# Side-chain choices in a minibinder for NuoE

Target, the bacterial NADH-quinone oxidoreductase subunit NuoE: MSDRNEKFEKLAQVIQDHKEQKGALMPVLQEAQNIFGCVSEDVQKVIAEGLGVTLSEVYGVATFYSQFSLQPKGKYVCGVCLGTACYVKGSQAVLDKLCEELEINAGDTTKDGKFTVQATRCLGACGLAPVMMINDDVFGRLTPAEIPGILEKYKAM

Starting binder, 63 residues: SLSEEEWRLPEEHYRRFKSFVRRIEGRDIEELKKKEWFREAEEENMEMERRVFKLELKIKRNQ

A model of the two together, with the target as the first chain:
């Protein structure tokens, strides 16, 4: 039996353990992240089927919270804050531009393994909205126009 | 470990945030800011964000 088959058997048990409770999606996703290191599409499909929820909902929740990754994280993890304050100040446009420049969707890692894009929820950085973090570097009061210039710094490293 | 109610909060927050976005999408944000329901919805979502953040810290401590 392959190592991946053992992981799916473990996931099946986690799903069964939570199937009858309200709010099962979050603990199952958390355990899947722990078991697999990321919540890949095949993992998402198993969770959706096992819990009786749509794949769209699984994907939506998995990309909404930064504790989950759809693929192994890249060298630079780009987190755009989509908390309510940042969203009202236009953070979705910043995220969209970032995804456009890197040619990936939120939750994905670029093919060269360099960048991961994810949404985050910043709680006290509202004065800097829209906010993006690249690893430990913080960029505030962002516009979409600034994204290419910021990325060039990390591409050269 | 988290209770069943605590585990439901992130899913509820996700759904409320989607509903908020759908309600304001395509609208003039500066006009919306003048409306009581918008200010109330914004505050309610921010309060849920704070509650979810506390739960995330609990989850991280149990790693």
């Amino acid at each position: 039996m392959s190592d991946r088959n053992e992981k799916f058997e473990k996931l099946a048990q986690v799903i069964q353990d939570h199937k009858e409770q309200k709010g099962a999606l979050m603990p199952v996703l958390q355990e899947a992240q722990n078991i697999f290191g990321c919540v890949s599409e095949d993992v998402q499909k198993v969770i959706a089927e096992g819990l009786g929820v749509t794949l769209s909902e699984v994907y939506g929740v998995a990309t909404f919270y930064s504790q989950f990754s759809l693929q192994p994280k890249g060298k630079y993890v780009c987190g755009v804050c989509l908390g309510t304050a940042c969203y009202v100040k236009g953070s979705q446009a910043v995220l969209d531009k970032l995804c456009e420049e890197l040619e990936i969707n939120a939750g994905d890692t670029t093919k060269d393994g360099k960048f991961t894009v994810q949404a985050t929820r910043c709680l006290g950085a509202c004065g800097l909205a829209p906010v993006m973090m690249i690893n430990d570097d913080v960029f505030g009061r962002l516009t979409p126009a600034e994204i290419p210039g910021i990325l060039e710094k990390y591409k050269a490293m | 470990s988290l209770s069943e109610e605590e585990w439901r909060l992130p899913e509820e927050h996700y759904r409320r945030f989607k509903s908020f976005v759908r309600r304001i999408e395509g609208r003039d944000i500066e006009e919306l800011k003048k409306k009581e329901w918008f200010r109330e919805a914004e505050e309610e979502n921010m309060e849920m964000e704070r509650r979810v953040f506390k739960l995330e810290l609990k989850i991280k401590r149990n790693q």

The target site includes helical surfaces around Met26, Phe64 and Thr84, and loops carrying Lys22, Tyr65 and Leu123. The binder meets them with its first and third helices. All structures and binding effects here are computed, not measured, and may be mistaken. Each candidate is made from the best design so far and compared with it.

## The Thr84 and Phe64 surfaces

Binder Phe38 touches target Val88, while binder Glu49 rests on target Gly83 and Thr84, hydrogen-bonding to the threonine's backbone and side chain. What do F38N and E49Q do together?

Prediction: The modelled interface deteriorates sharply, leaving no reliable pose. Reduced nonpolar contact or weaker hydrogen bonding could be responsible, but the effects cannot be separated.

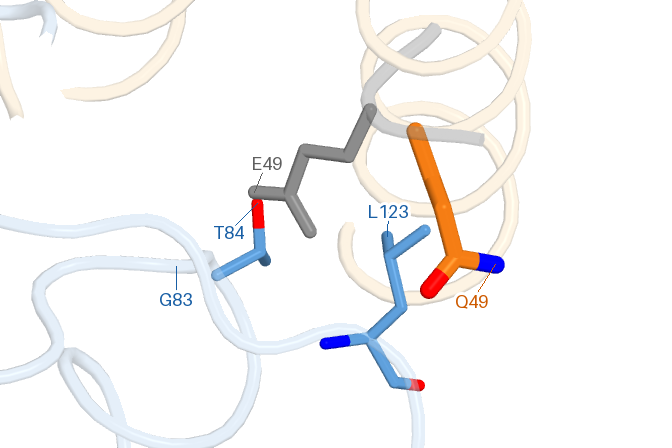
E49Q laid onto the earlier pose, with the old side chain gray, the new one orange, and target Gly83, Thr84 and Leu123 blue. Each close-up shows one of several predicted models, with close polar atoms joined by dashes; the text counts only contacts that most of the models share.

Binder Tyr14 lies against target Gly60, Val61 and Phe64, and binder Phe17 against target Phe64 and Tyr87. How does Y14F with F17H fare?

Prediction: This candidate is less likely to bind, by the model, and its placement is uncertain. Either the missing hydroxyl or the more polar ring at position 17 may cost it.

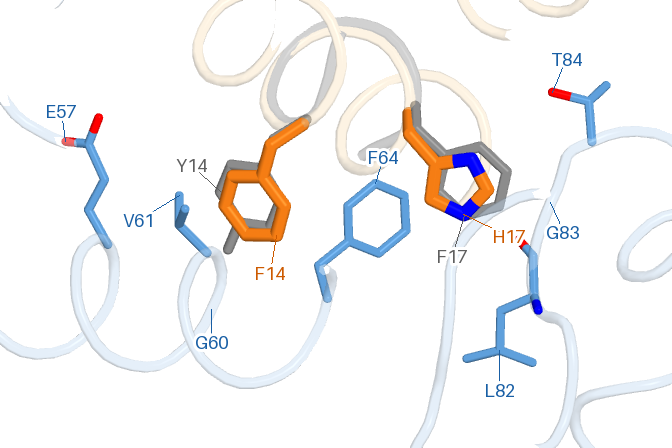
Y14F and F17H beside target Gly60, Val61, Phe64 and Thr84.

## Around the Lys22 loop

Binder Glu11 touches target Gly23 and Leu25, hydrogen-bonds to the latter's backbone and sits near the like-charged target Glu57. Binder Ile24 touches target Tyr87. What follows from E11F and I24L?

Prediction: The pair is expected to reduce affinity. No dependable pose emerges, so a poor fit for the bulky ring or the differently branched leucine is only a guess.

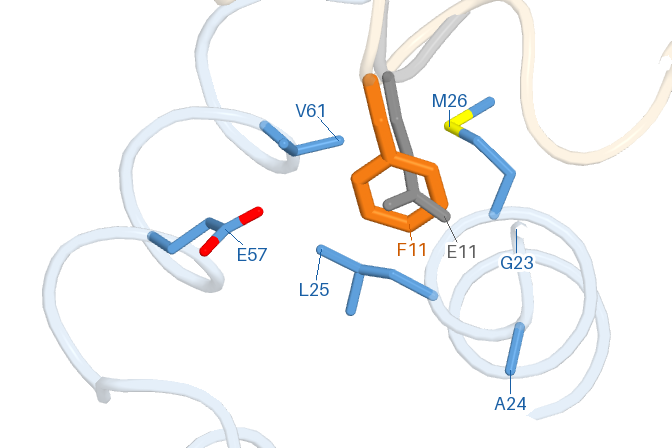
E11F laid onto the earlier pose, near target Gly23, Leu25 and Glu57.

Binder Arg8, early in the first helix, lies against target Lys22 and Gly23. What does reversing its charge with R8E do?

Prediction: The modelled interface improves greatly, and R8E is carried forward. Glu8 touches the same residues, while binder Trp7 gains target Gly23 and binder Phe17 gains target Thr84. Attraction to the target's lysine probably replaces repulsion.

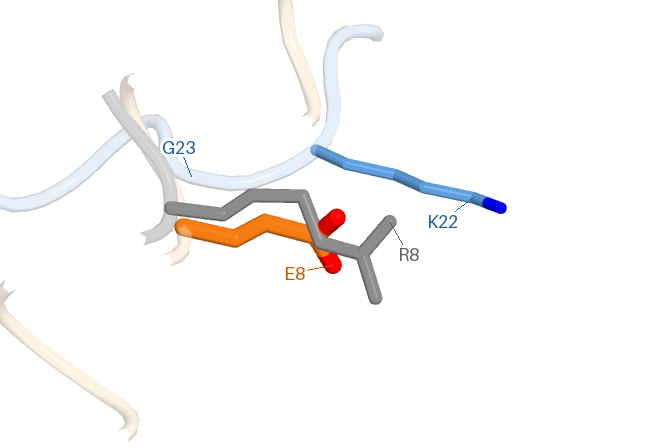
R8E beside target Lys22 and Gly23.

## The patch around Gly60 and Phe64

Binder Phe17 now touches target Phe64, Thr84 and Tyr87. What is the effect of F17H alone?

Prediction: This candidate is expected to be a weaker binder. Of those partners, His17 keeps only Phe64, and contacts shift elsewhere. A smaller, polar ring probably covers this largely nonpolar surface less well.

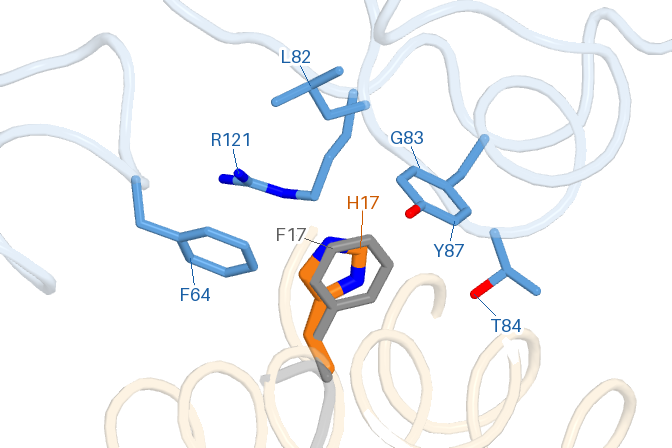
F17H among target Phe64, Thr84 and Tyr87.

Binder Tyr14 still covers target Gly60, Val61 and Phe64. How does Y14H compare?

Prediction: It is expected to reduce affinity substantially. His14 keeps those neighbors and adds a hydrogen bond to the Gly60 backbone, so local contacts do not explain the result. Losses elsewhere may matter: binder Glu4 leaves target Lys22, and binder Arg15 loses its salt bridge to target Glu57.

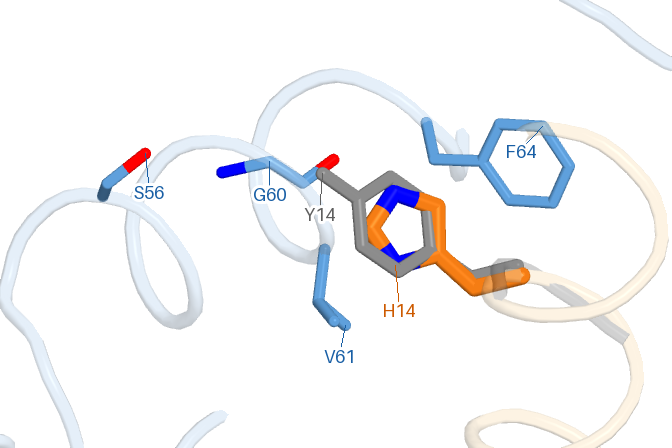
Y14H beside target Gly60, Val61 and Phe64.

With binder Glu8 against target Lys22 and Gly23, and binder Tyr14 on its usual patch, what do E8R and Y14R bring?

Prediction: Binding is far less likely, by the model. The pose shifts, and Arg8 has no steady partner. Arg14 hydrogen-bonds to target Thr63 and the Gly60 backbone but loses target Val61. Undoing R8E probably contributes, leaving Arg14's share unclear.

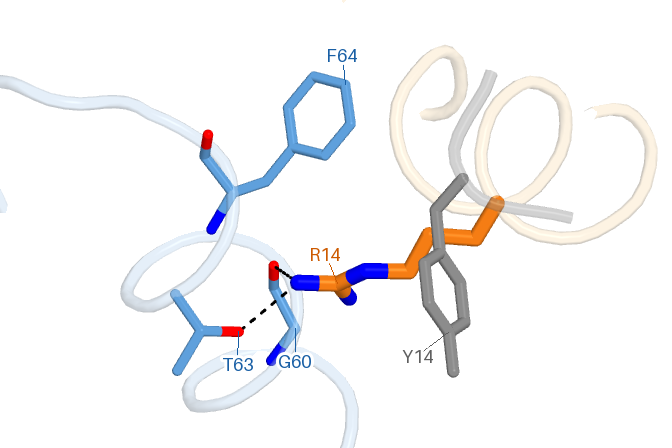
Y14R near target Gly60, Thr63 and Phe64, with the old binder laid onto the new pose.

Binder Phe53, in the third helix, touches target Leu123. What happens when F53Y accompanies Y14M, which removes the ring over target Gly60, Val61 and Phe64?

Prediction: The modelled interface deteriorates markedly. Tyr53 retains its partner, but Met14 loses target Gly60, and binder Glu4 and Glu11 lose hydrogen bonds to the target backbone. A flexible chain may cover glycine less well than a flat ring, although neither substitution is isolated.

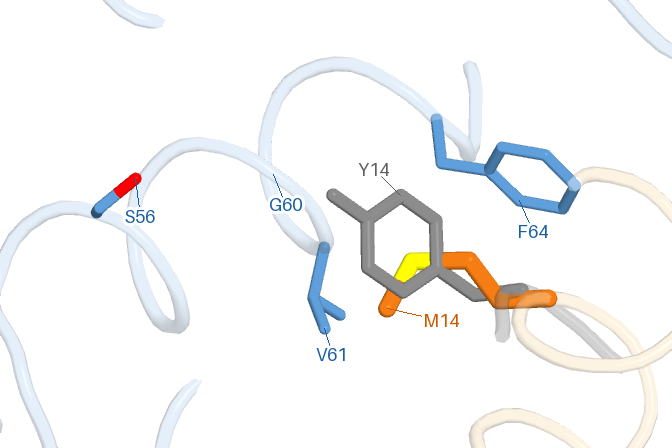
Y14M beside target Gly60, Val61 and Phe64.

Binder Phe17 spans target Phe64, Thr84 and Tyr87. What does F17L, nonpolar but not aromatic, do?

Prediction: A much weaker binder is expected, with no trustworthy pose. Together with F17H, this suggests that the position needs a large nonpolar ring.

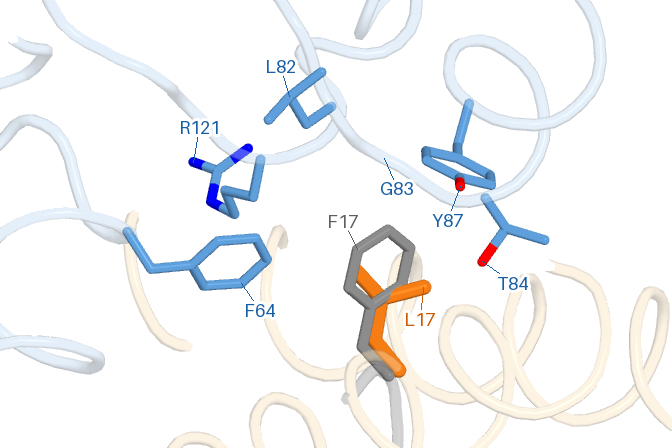
F17L among target Phe64, Thr84 and Tyr87.

## The backbone at Lys22 and Thr84

Binder Glu4 touches target Gln21 and Lys22 and hydrogen-bonds to the lysine's backbone. What does the charge reversal E4R do?

Prediction: It is expected to reduce affinity. Arg4 keeps only Gln21, and binder Trp7 and Glu8 lose target Gly23. Arginine's side chain cannot accept the hydrogen bond, and its charge probably suits the nearby lysine poorly.

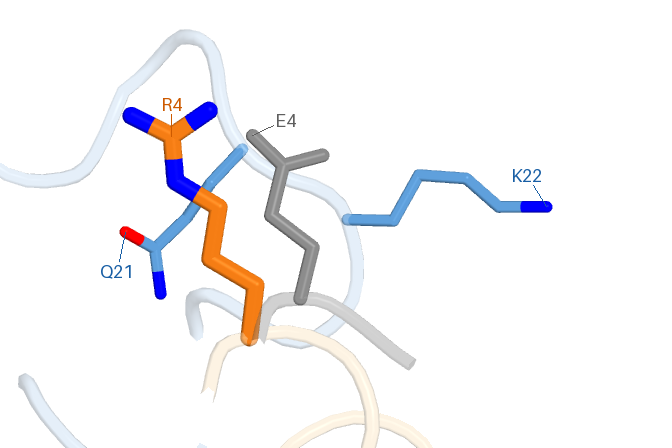
E4R beside target Gln21 and Lys22.

Binder Glu49 sits against target Gly83 and hydrogen-bonds to target Thr84. How does E49W fare?

Prediction: The model finds this candidate far less likely to bind and cannot place it reliably. Tryptophan probably crowds the site while removing the carboxylate's hydrogen bonds.

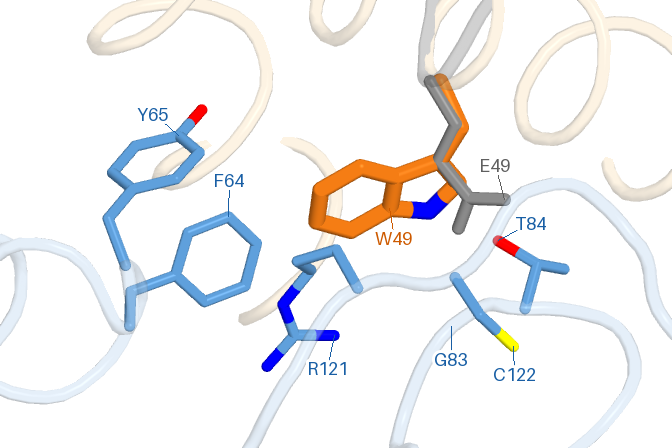
E49W laid onto the earlier pose, near target Gly83, Thr84 and Arg121.

What if E49Y replaces that same glutamate, bonded to target Thr84, with a hydroxyl-bearing ring?

Prediction: The modelled interface deteriorates severely, again without a dependable pose. A hydroxyl on a long, rigid side chain presumably cannot reproduce glutamate's charge and geometry.

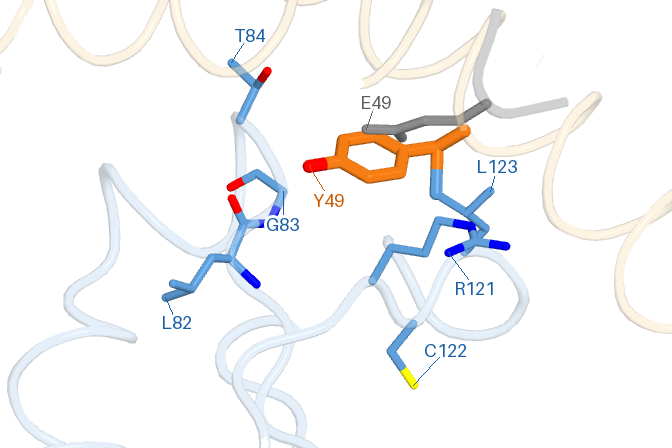
E49Y near target Gly83, Thr84 and Leu123.

## The surface around Leu25, Met26 and Tyr65

Binder Pro10 touches target Met26 and Tyr65, and its backbone hydrogen-bonds to that tyrosine. What does P10M change?

Prediction: It is expected to enhance affinity, and it joins R8E in the best design so far. Met10 keeps the same interactions while some contacts with target Lys22 and Gly23 lapse, so the contacts offer no clear explanation. Methionine may fill the nonpolar space better or favor a more regular helix.

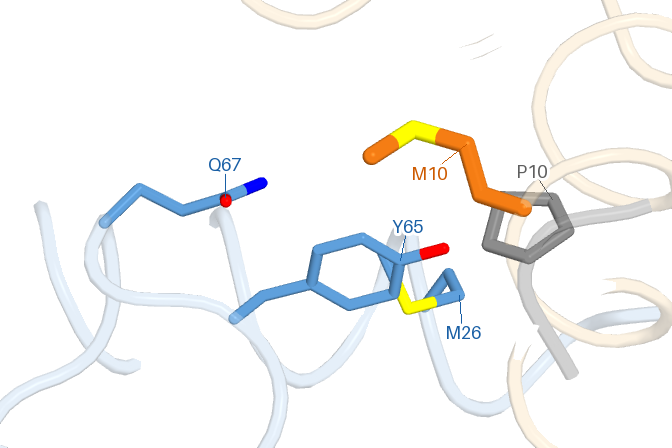
P10M beside target Met26, Tyr65 and Gln67.

Binder Glu11 now merely sits near target Glu57, and binder His13 touches target Phe64. How do E11L and H13F fare together?

Prediction: This candidate is more likely to bind, by the model, and both substitutions are kept. Leu11 settles against target Gly23 and Leu25, Phe13 retains target Phe64, and binder Arg15 regains its salt bridge to target Glu57. Less charge repulsion and more nonpolar contact are plausible causes, but neither substitution can be credited alone.

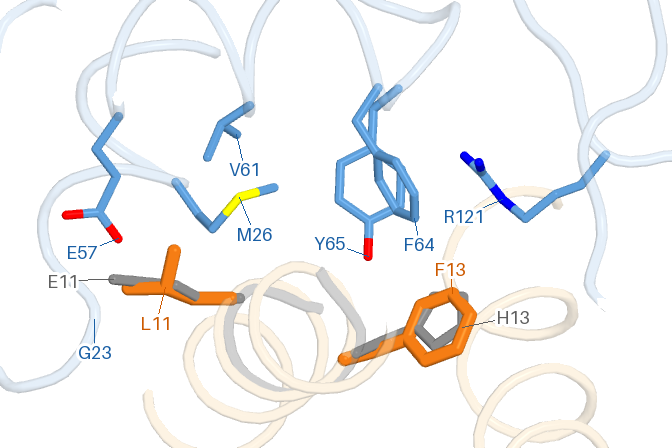
E11L and H13F among target Gly23, Glu57 and Phe64.

## The helices bearing Thr84 and Gly60

Binder Asn45, in the third helix, touches target Thr84. What does the nonpolar substitution N45I do?

Prediction: Expected affinity is essentially unchanged, so Asn45 stays. Ile45 meets the same threonine while a few contacts elsewhere lapse, suggesting that this spot accepts either side chain.

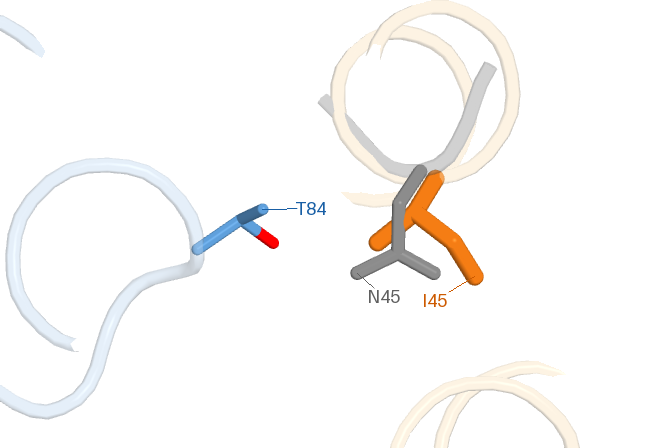
N45I beside target Thr84.

Binder Tyr14 continues to cover target Gly60, Val61 and Phe64. What does Y14H do now that the binder carries Met10, Leu11 and Phe13?

Prediction: The modelled interface holds about level, and Tyr14 is retained. His14 again keeps these neighbors and hydrogen-bonds to the Gly60 backbone. Binder Arg15 again loses its salt bridge, but binder Leu11 gains target Val61. The changed surroundings may cushion a substitution that is very costly in the earlier design.

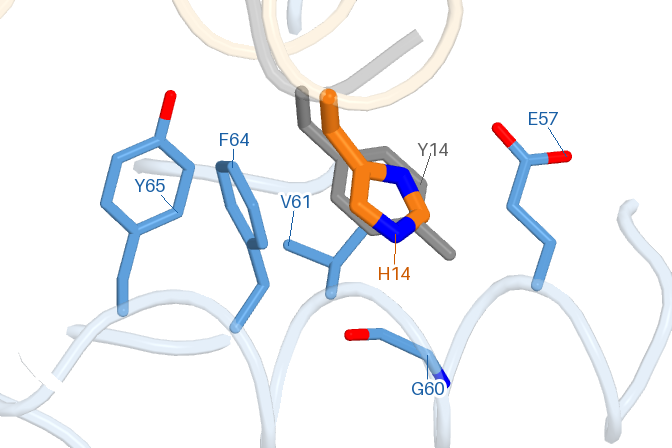
Y14H with target Glu57, Gly60, Val61 and Phe64.

## The whole interface

The best design overall carries R8E, P10M, E11L and H13F, and is expected to be a much stronger binder than the start.

Its sequence: SLSEEEWELMLEFYRRFKSFVRRIEGRDIEELKKKEWFREAEEENMEMERRVFKLELKIKRNQ

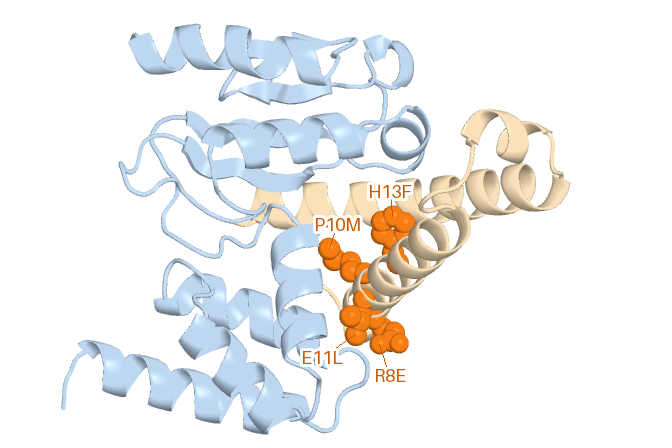
The final complex, with the target pale blue, the binder pale orange and the substituted side chains as orange spheres.

The predictions favor acidic residues at binder positions 4 and 8, beside target Lys22, and disfavor arginine at either. They favor methionine at 10 and, as a pair, leucine at 11 with phenylalanine at 13. Around target Phe64, they prefer phenylalanine at binder position 17 to histidine or leucine. Tyrosine is the safest choice at 14, where tolerance of histidine depends on the surrounding sequence.

On the binder's third helix, position 45 accepts asparagine or isoleucine. At 49, the predictions favor a glutamate hydrogen-bonded to target Thr84 and weigh heavily against bulky aromatic rings.